# Fitting a minibinder to a helix of hydrophobic and charged residues

How does a small protein hold a helix that is both greasy and positively charged? Phenylalanines and leucines offer surface to bury, while nearby arginines need water or polar partners. That is the problem posed by this site on a DUF1127 domain-containing protein from Paracoccaceae.

Target sequence: MTSISTNQTARPASFFGRLIARLVERQQQAQAYRVTRRELSALTERELADLGITRGMIEDISAQAARRA

Starting binder: PPLAGLTPEERRRLRLRELEENIREIIEIAVDLLRRAYEEYKEEHGGSLTPELRREFMREAGKPARGFLRNAIRQEILEFLNQ

Modelled complex:
Amino acid sequence: MTSISTNQTARPASFFGRLIARLVERQQQAQAYRVTRRELSALTERELADLGITRGMIEDISAQAARRA
Amino acid sequence: PPLAGLTPEERRRLRLRELEENIREIIEIAVDLLRRAYEEYKEEHGGSLTPELRREFMREAGKPARGFLRNAIRQEILEFLNQ
């Protein structure tokens, strides 16, 4: 009897493993966006100028931080 | 500056609304990724799923989705409480 092989024909573990990784990645990106936007929005105009950015740039910078996360 | 004009009560309300928005985004991420994964699972199985394969997808995708939601929401709540 060759029926002892109980499990090596199970569902592809890589498919659901990839889903886990996508969930983690997307959350990290969303968190990076929220943190960046919150911290930059709390700065004064002088502090933003010291960083070389304007308040109008905060959204784009935050979106970029999310993509890099 | 907009933040300078807020009372303590208004600041607390704003932080709670931010928490609610963050939790909503976490849920939307899970739903979006589950939907996309469901369509990919169908494609890997010839474009449709038997009832048995649908149940297997819901069971197997449900495990990581629940873990993700629990951990991510817990972290947001803890961060909120530590403010």

The 83-residue binder lays two helices against the site, which runs from target F15 to R38. All structures and binding outcomes here come from a computer model, not from measurement.

## 1. Binder positions 29 and 41

What happens with I29->R and Y41->I, both in helix 1? The variant ranks far worse than the start, which stays the best design so far. Originally, binder I29 lies against target R26, and binder Y41 against target F15 and F16. The variant has no reliable pose. Charge repulsion or the loss of an aromatic ring could be responsible.

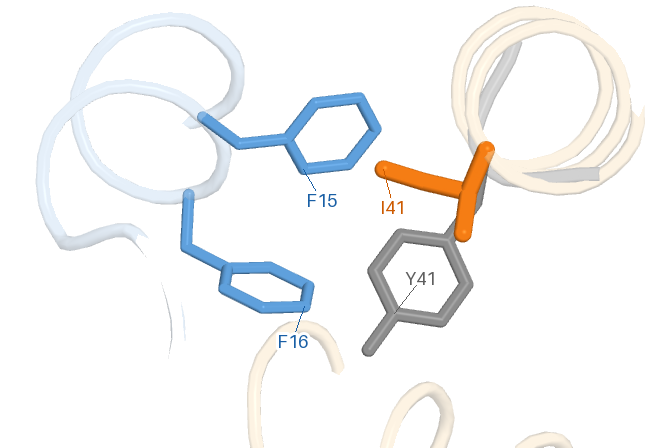
Y41->I beside target F15 and F16, with the variant laid onto the earlier pose, the old side chain gray, the new one orange and target residues blue. In every panel, a dashed line is a polar contact in that particular model; the text counts only contacts that most of the models share.

## 2. Binder positions 4 and 33

How do A4->E in a loop and L33->V in helix 1 fare? The pair scores above the start, and both changes are carried forward. Position 4 has no lasting target contact either way. Binder L33 touches target R22, L23 and R26, whereas V33 meets L19 and L23, and binder A72 leaves target Q27. The shorter side chain may fit the hydrophobic surface better, though its effect is not isolated.

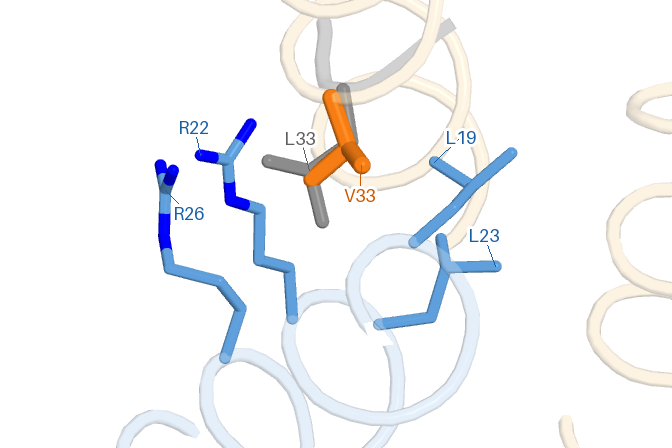
L33->V with target L19, R22, L23 and R26.

## 3. Binder positions 29 and 57

What about I29->Q in helix 1 with F57->M in helix 2? This is expected to be a far weaker binder than the best design so far, and is dropped. Binder I29 normally rests on target R26, and binder F57 on target F15 and F16, but the variant cannot be placed with confidence. Either added polarity or the missing ring might explain it.

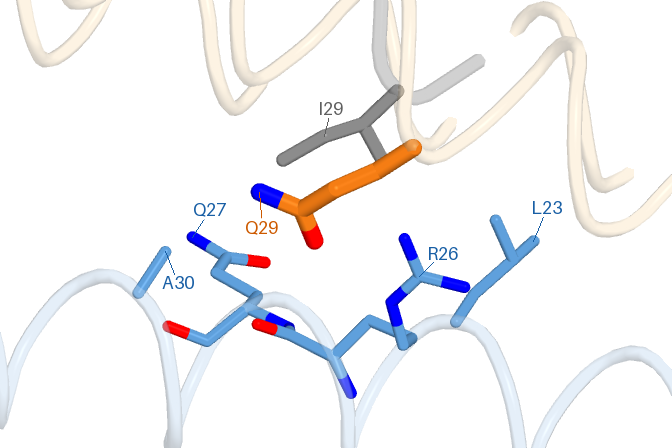
I29->Q with target L23, R26, Q27 and A30.

## 4. Binder positions 22 and 57

Where do N22->Y in helix 1 and F57->I lead? The design ranks far worse and is set aside. Before the changes, binder N22 touches target R34 and binder F57 meets the target's phenylalanines. Afterwards no dependable pose emerges. Removal of the F57 ring is shared with trial 3, although the bulky tyrosine may also contribute.

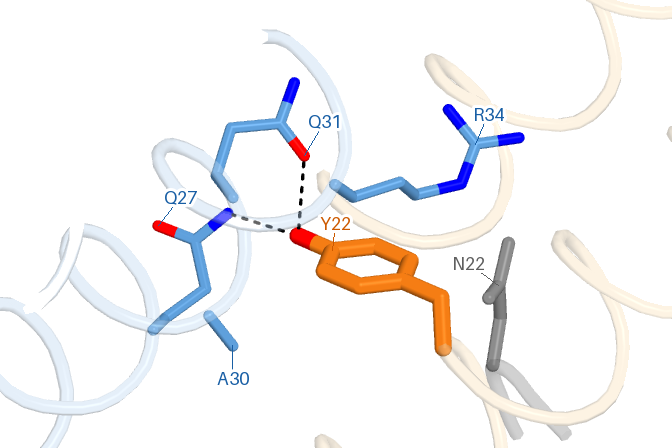
N22->Y with target Q27, A30, Q31 and R34.

## 5. Binder positions 37 and 65

What follows from A37->R in helix 1 and A65->P in helix 2? Together they score far below the best design so far, and neither is kept. Binder A37 sits against target F15, and binder A65 only grazes target L23. The variant's placement is uncertain. Arginine may crowd a hydrophobic spot, and proline, lacking a backbone NH, may disturb the helix.

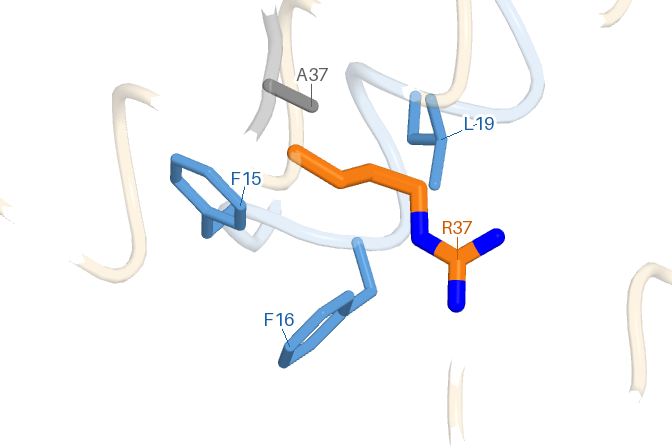
A37->R laid onto the earlier pose, with target F15, F16 and L19.

## 6. Binder positions 12 and 41

How does the design respond to R12->F and Y41->F in helix 1? It ranks about level, so neither is adopted. Position 12 makes no steady target contact in either form. Binder F41 meets target F15 and F16 just as tyrosine does, and binder P64 gains target L19. The tyrosine hydroxyl appears dispensable when the ring remains.

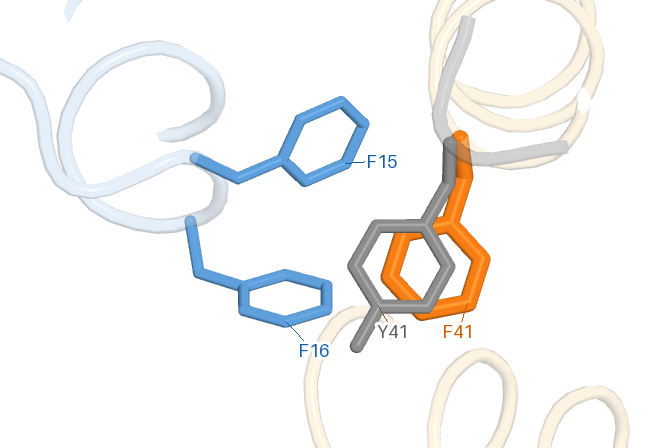
Y41->F with target F15 and F16.

## 7. Binder positions 29 and 64

What comes of I29->M with P64->E in helix 2? The variant scores about even, leaving the best design so far in place. Binder M29 keeps target R26 and also reaches L23 and Q27, while binder E64 touches target I20 as proline does. Position 29 seems to accept another nonpolar side chain, but the wider contact brings no net gain.

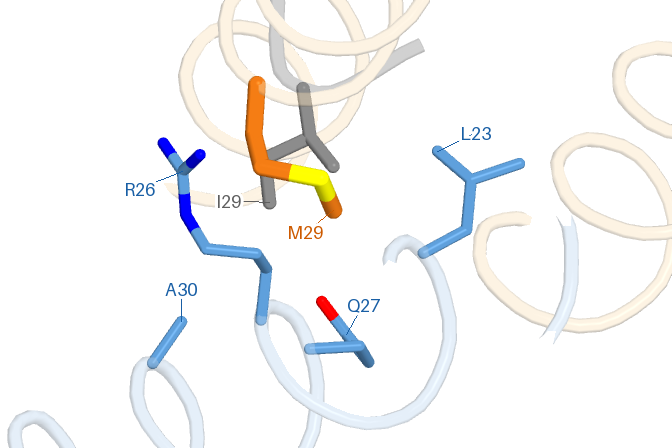
I29->M with target L23, R26, Q27 and A30.

## 8. Binder position 36

What does R36->E do alone in helix 1? The result is expected to be a stronger binder and becomes the best design so far. Binder R36 holds a positive charge near target R26, whereas E36 forms salt bridges with target R22 and R26. Binder D32 gives up its own bridge to R26, but turning repulsion into attraction probably outweighs that loss.

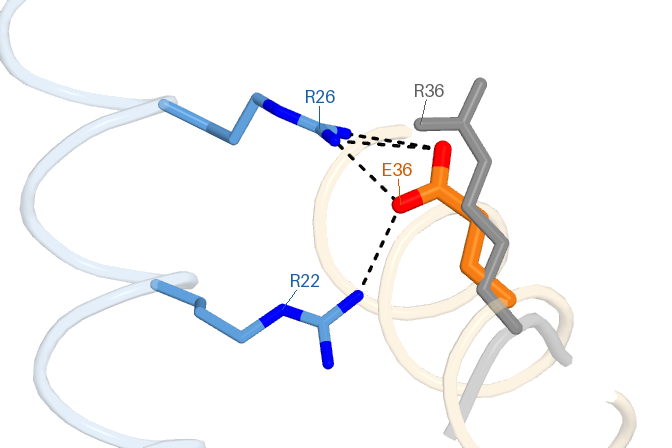
R36->E with target R22 and R26.

## 9. Binder positions 41 and 61

How do Y41->S and A61->G in helix 2 compare? They rank far worse and are discarded. Binder S41 loses tyrosine's hold on target F15 and F16. Binder A61 rests on target F16, but G61 merely brushes F15 and L19. Binder E40, E44 and F57 also lose phenylalanine contacts. Shrinking both side chains probably hollows out this hydrophobic cluster, and glycine may loosen the helix.

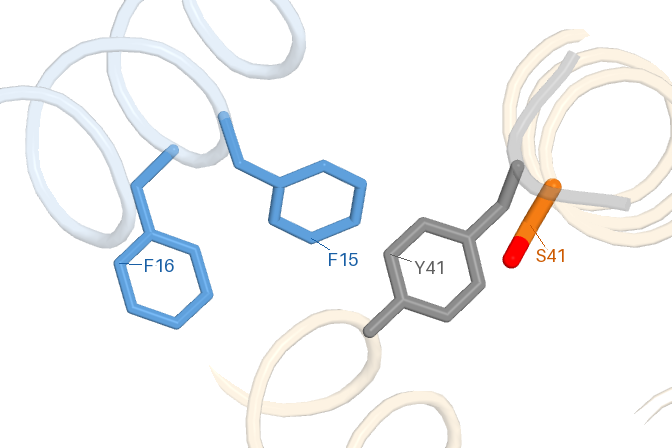
Y41->S with target F15 and F16.

## 10. Binder positions 36 and 61

What is the effect of E36->P with A61->V? The pair scores far below the best design so far and goes no further. Binder P36 loses the salt bridges to target R22 and R26, and may bend helix 1. Binder V61 touches target L19 instead of F16. The lost bridges are a plausible cause, though valine's share is unknown.

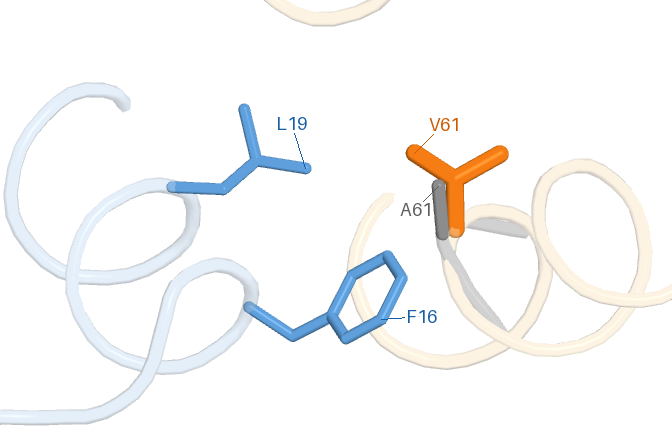
A61->V with target F16 and L19, the old binder laid onto the new pose.

## 11. Binder positions 40 and 57

What if E40->A in helix 1 accompanies F57->L? A weaker binder is expected, so both are left behind. Binder A40 still touches target F15 but loses glutamate's salt bridge to R22, and binder E36 loses target R26. Binder L57 keeps phenylalanine's contact with target F16. Poorer charge pairing could explain the decline, although every replacement of F57 so far also belongs to a lower-ranked design.

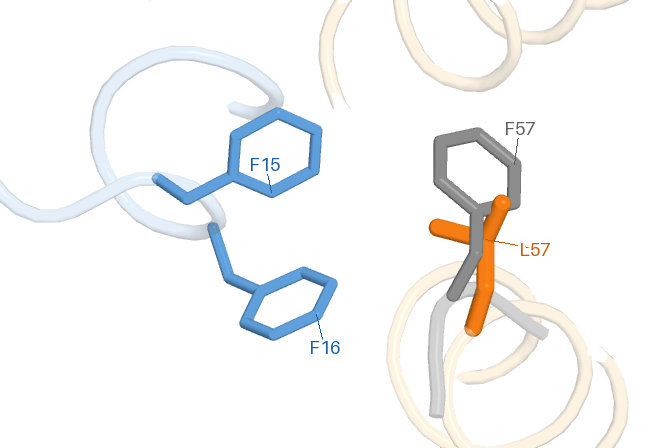
F57->L with target F15 and F16.

## 12. Binder position 2

How does P2->N in the opening loop fare? It ranks about the same and is not retained. Neither proline nor asparagine makes a persistent target contact here, which presumably explains the indifference.

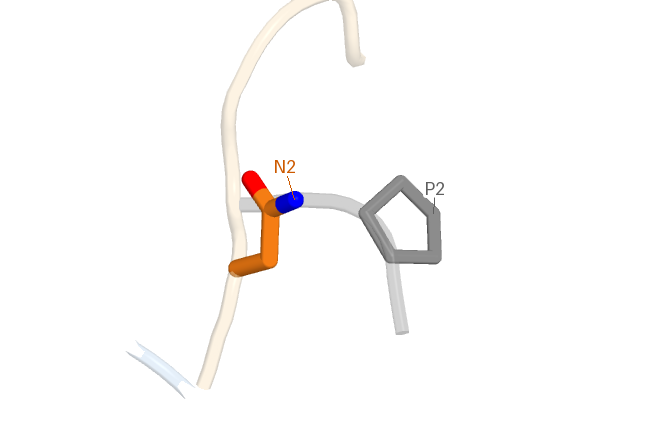
P2->N, with the old binder laid onto the new pose and no target residue near enough to draw.

## 13. Binder position 33

What happens with V33->I alone? It scores below the best design so far, so valine stays. Binder V33 lies against target L23 and R26, while I33 meets R22 and L23. Together with trial 2, this suggests a spot that suits valine better than the larger leucine or isoleucine, although the contacts reveal no obvious clash.

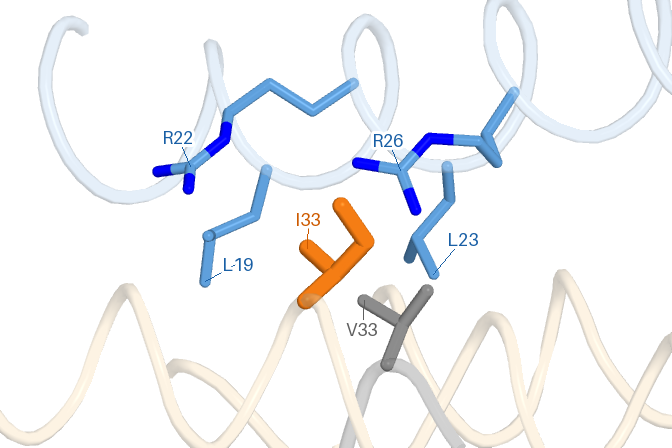
V33->I with target L19, R22, L23 and R26.

## 14. Binder position 64

What does P64->E do by itself? Predicted binding is essentially unchanged, and proline stays. Binder P64 touches target L19 and I20, and E64 keeps only L19. Glutamate may suit a helix better than proline while suiting this greasy surface less, so the effects could cancel.

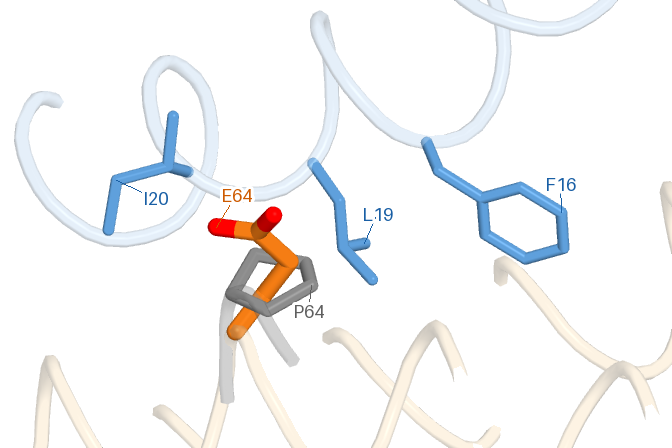
P64->E with target F16, L19 and I20.

## 15. Binder positions 25 and 64

Where do E25->Q in helix 1 and P64->I leave the design? It ranks better and takes over as the best design so far. Binder E25 touches target A30 and forms a salt bridge with R34, whereas Q25 hydrogen-bonds to R34. Binder I64 keeps target L19 and I20 and adds F16, which binder A61 lets go. Binder E44 also gains a salt bridge to target R18. Fuller hydrophobic packing is a plausible reason, but neither change is tested alone.

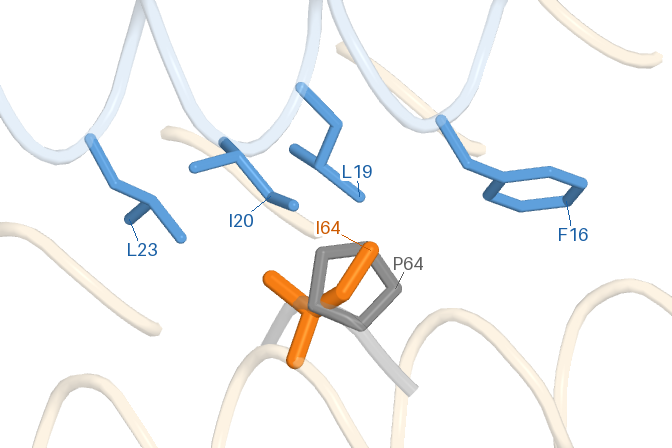
P64->I with target F16, L19, I20 and L23.

## 16. Binder positions 18 and 22

How do E18->S and N22->S in helix 1 fare? The variant scores about level, and neither change is kept. Binder S18 loses glutamate's salt bridge to target R38. Binder S22 still touches target R34, without asparagine's hydrogen bond. These polar links at the edge of the site appear to add little.

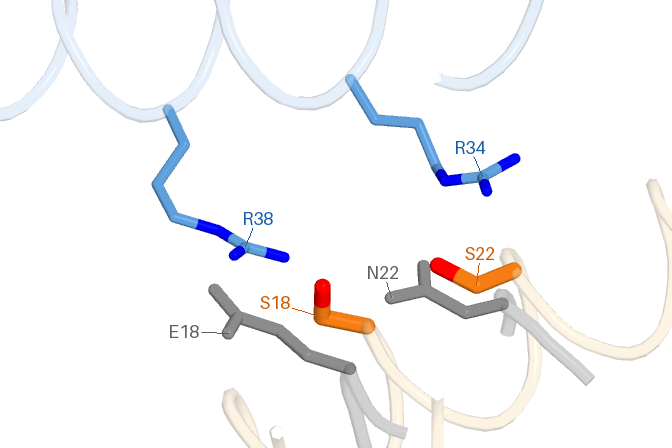
N22->S and E18->S with target R34 and R38.

## What this target wants from a binder

The overall best design comes from trial 15. It carries A4->E, E25->Q, L33->V, R36->E and P64->I, ranks far better than the start, and has a confidently predicted interface.

Final binder: PPLEGLTPEERRRLRLRELEENIRQIIEIAVDVLREAYEEYKEEHGGSLTPELRREFMREAGKIARGFLRNAIRQEILEFLNQ

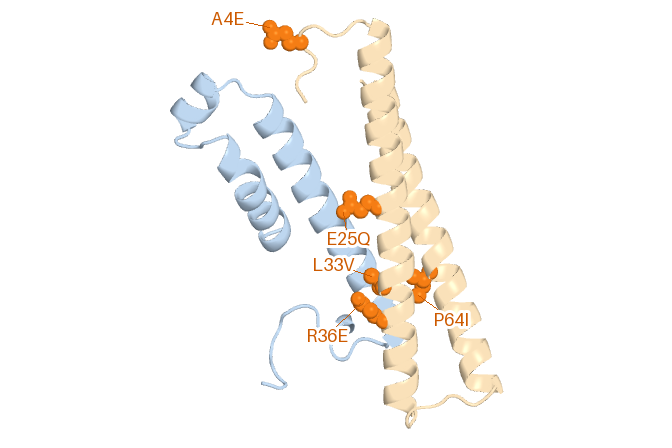
The whole final complex, with the target pale blue, the binder pale orange and side chains that differ from the start as orange spheres.

The predictions favor a hydrophobic cover for target F15, F16, L19, I20 and L23. On the binder, that means aromatic rings at 41 and 57, alanine at 37 and 61, isoleucine at 64 and compact valine at 33, with a nonpolar side chain at 29 against target R26. Apart from position 33, these preferences rest on paired changes and are tentative.

Alongside that cover, the predictions favor acids facing target R18, R22 and R26. Binder E36 has the clearest support, and E40 and E44 extend the pattern. Toward target R34 and R38, neutral polar side chains seem acceptable at binder positions 18, 22 and 25.

The features to avoid, by the same predictions, are positive charge facing the target's arginines, loss of the binder's aromatic rings, extra bulk at 33, and new prolines within the helices.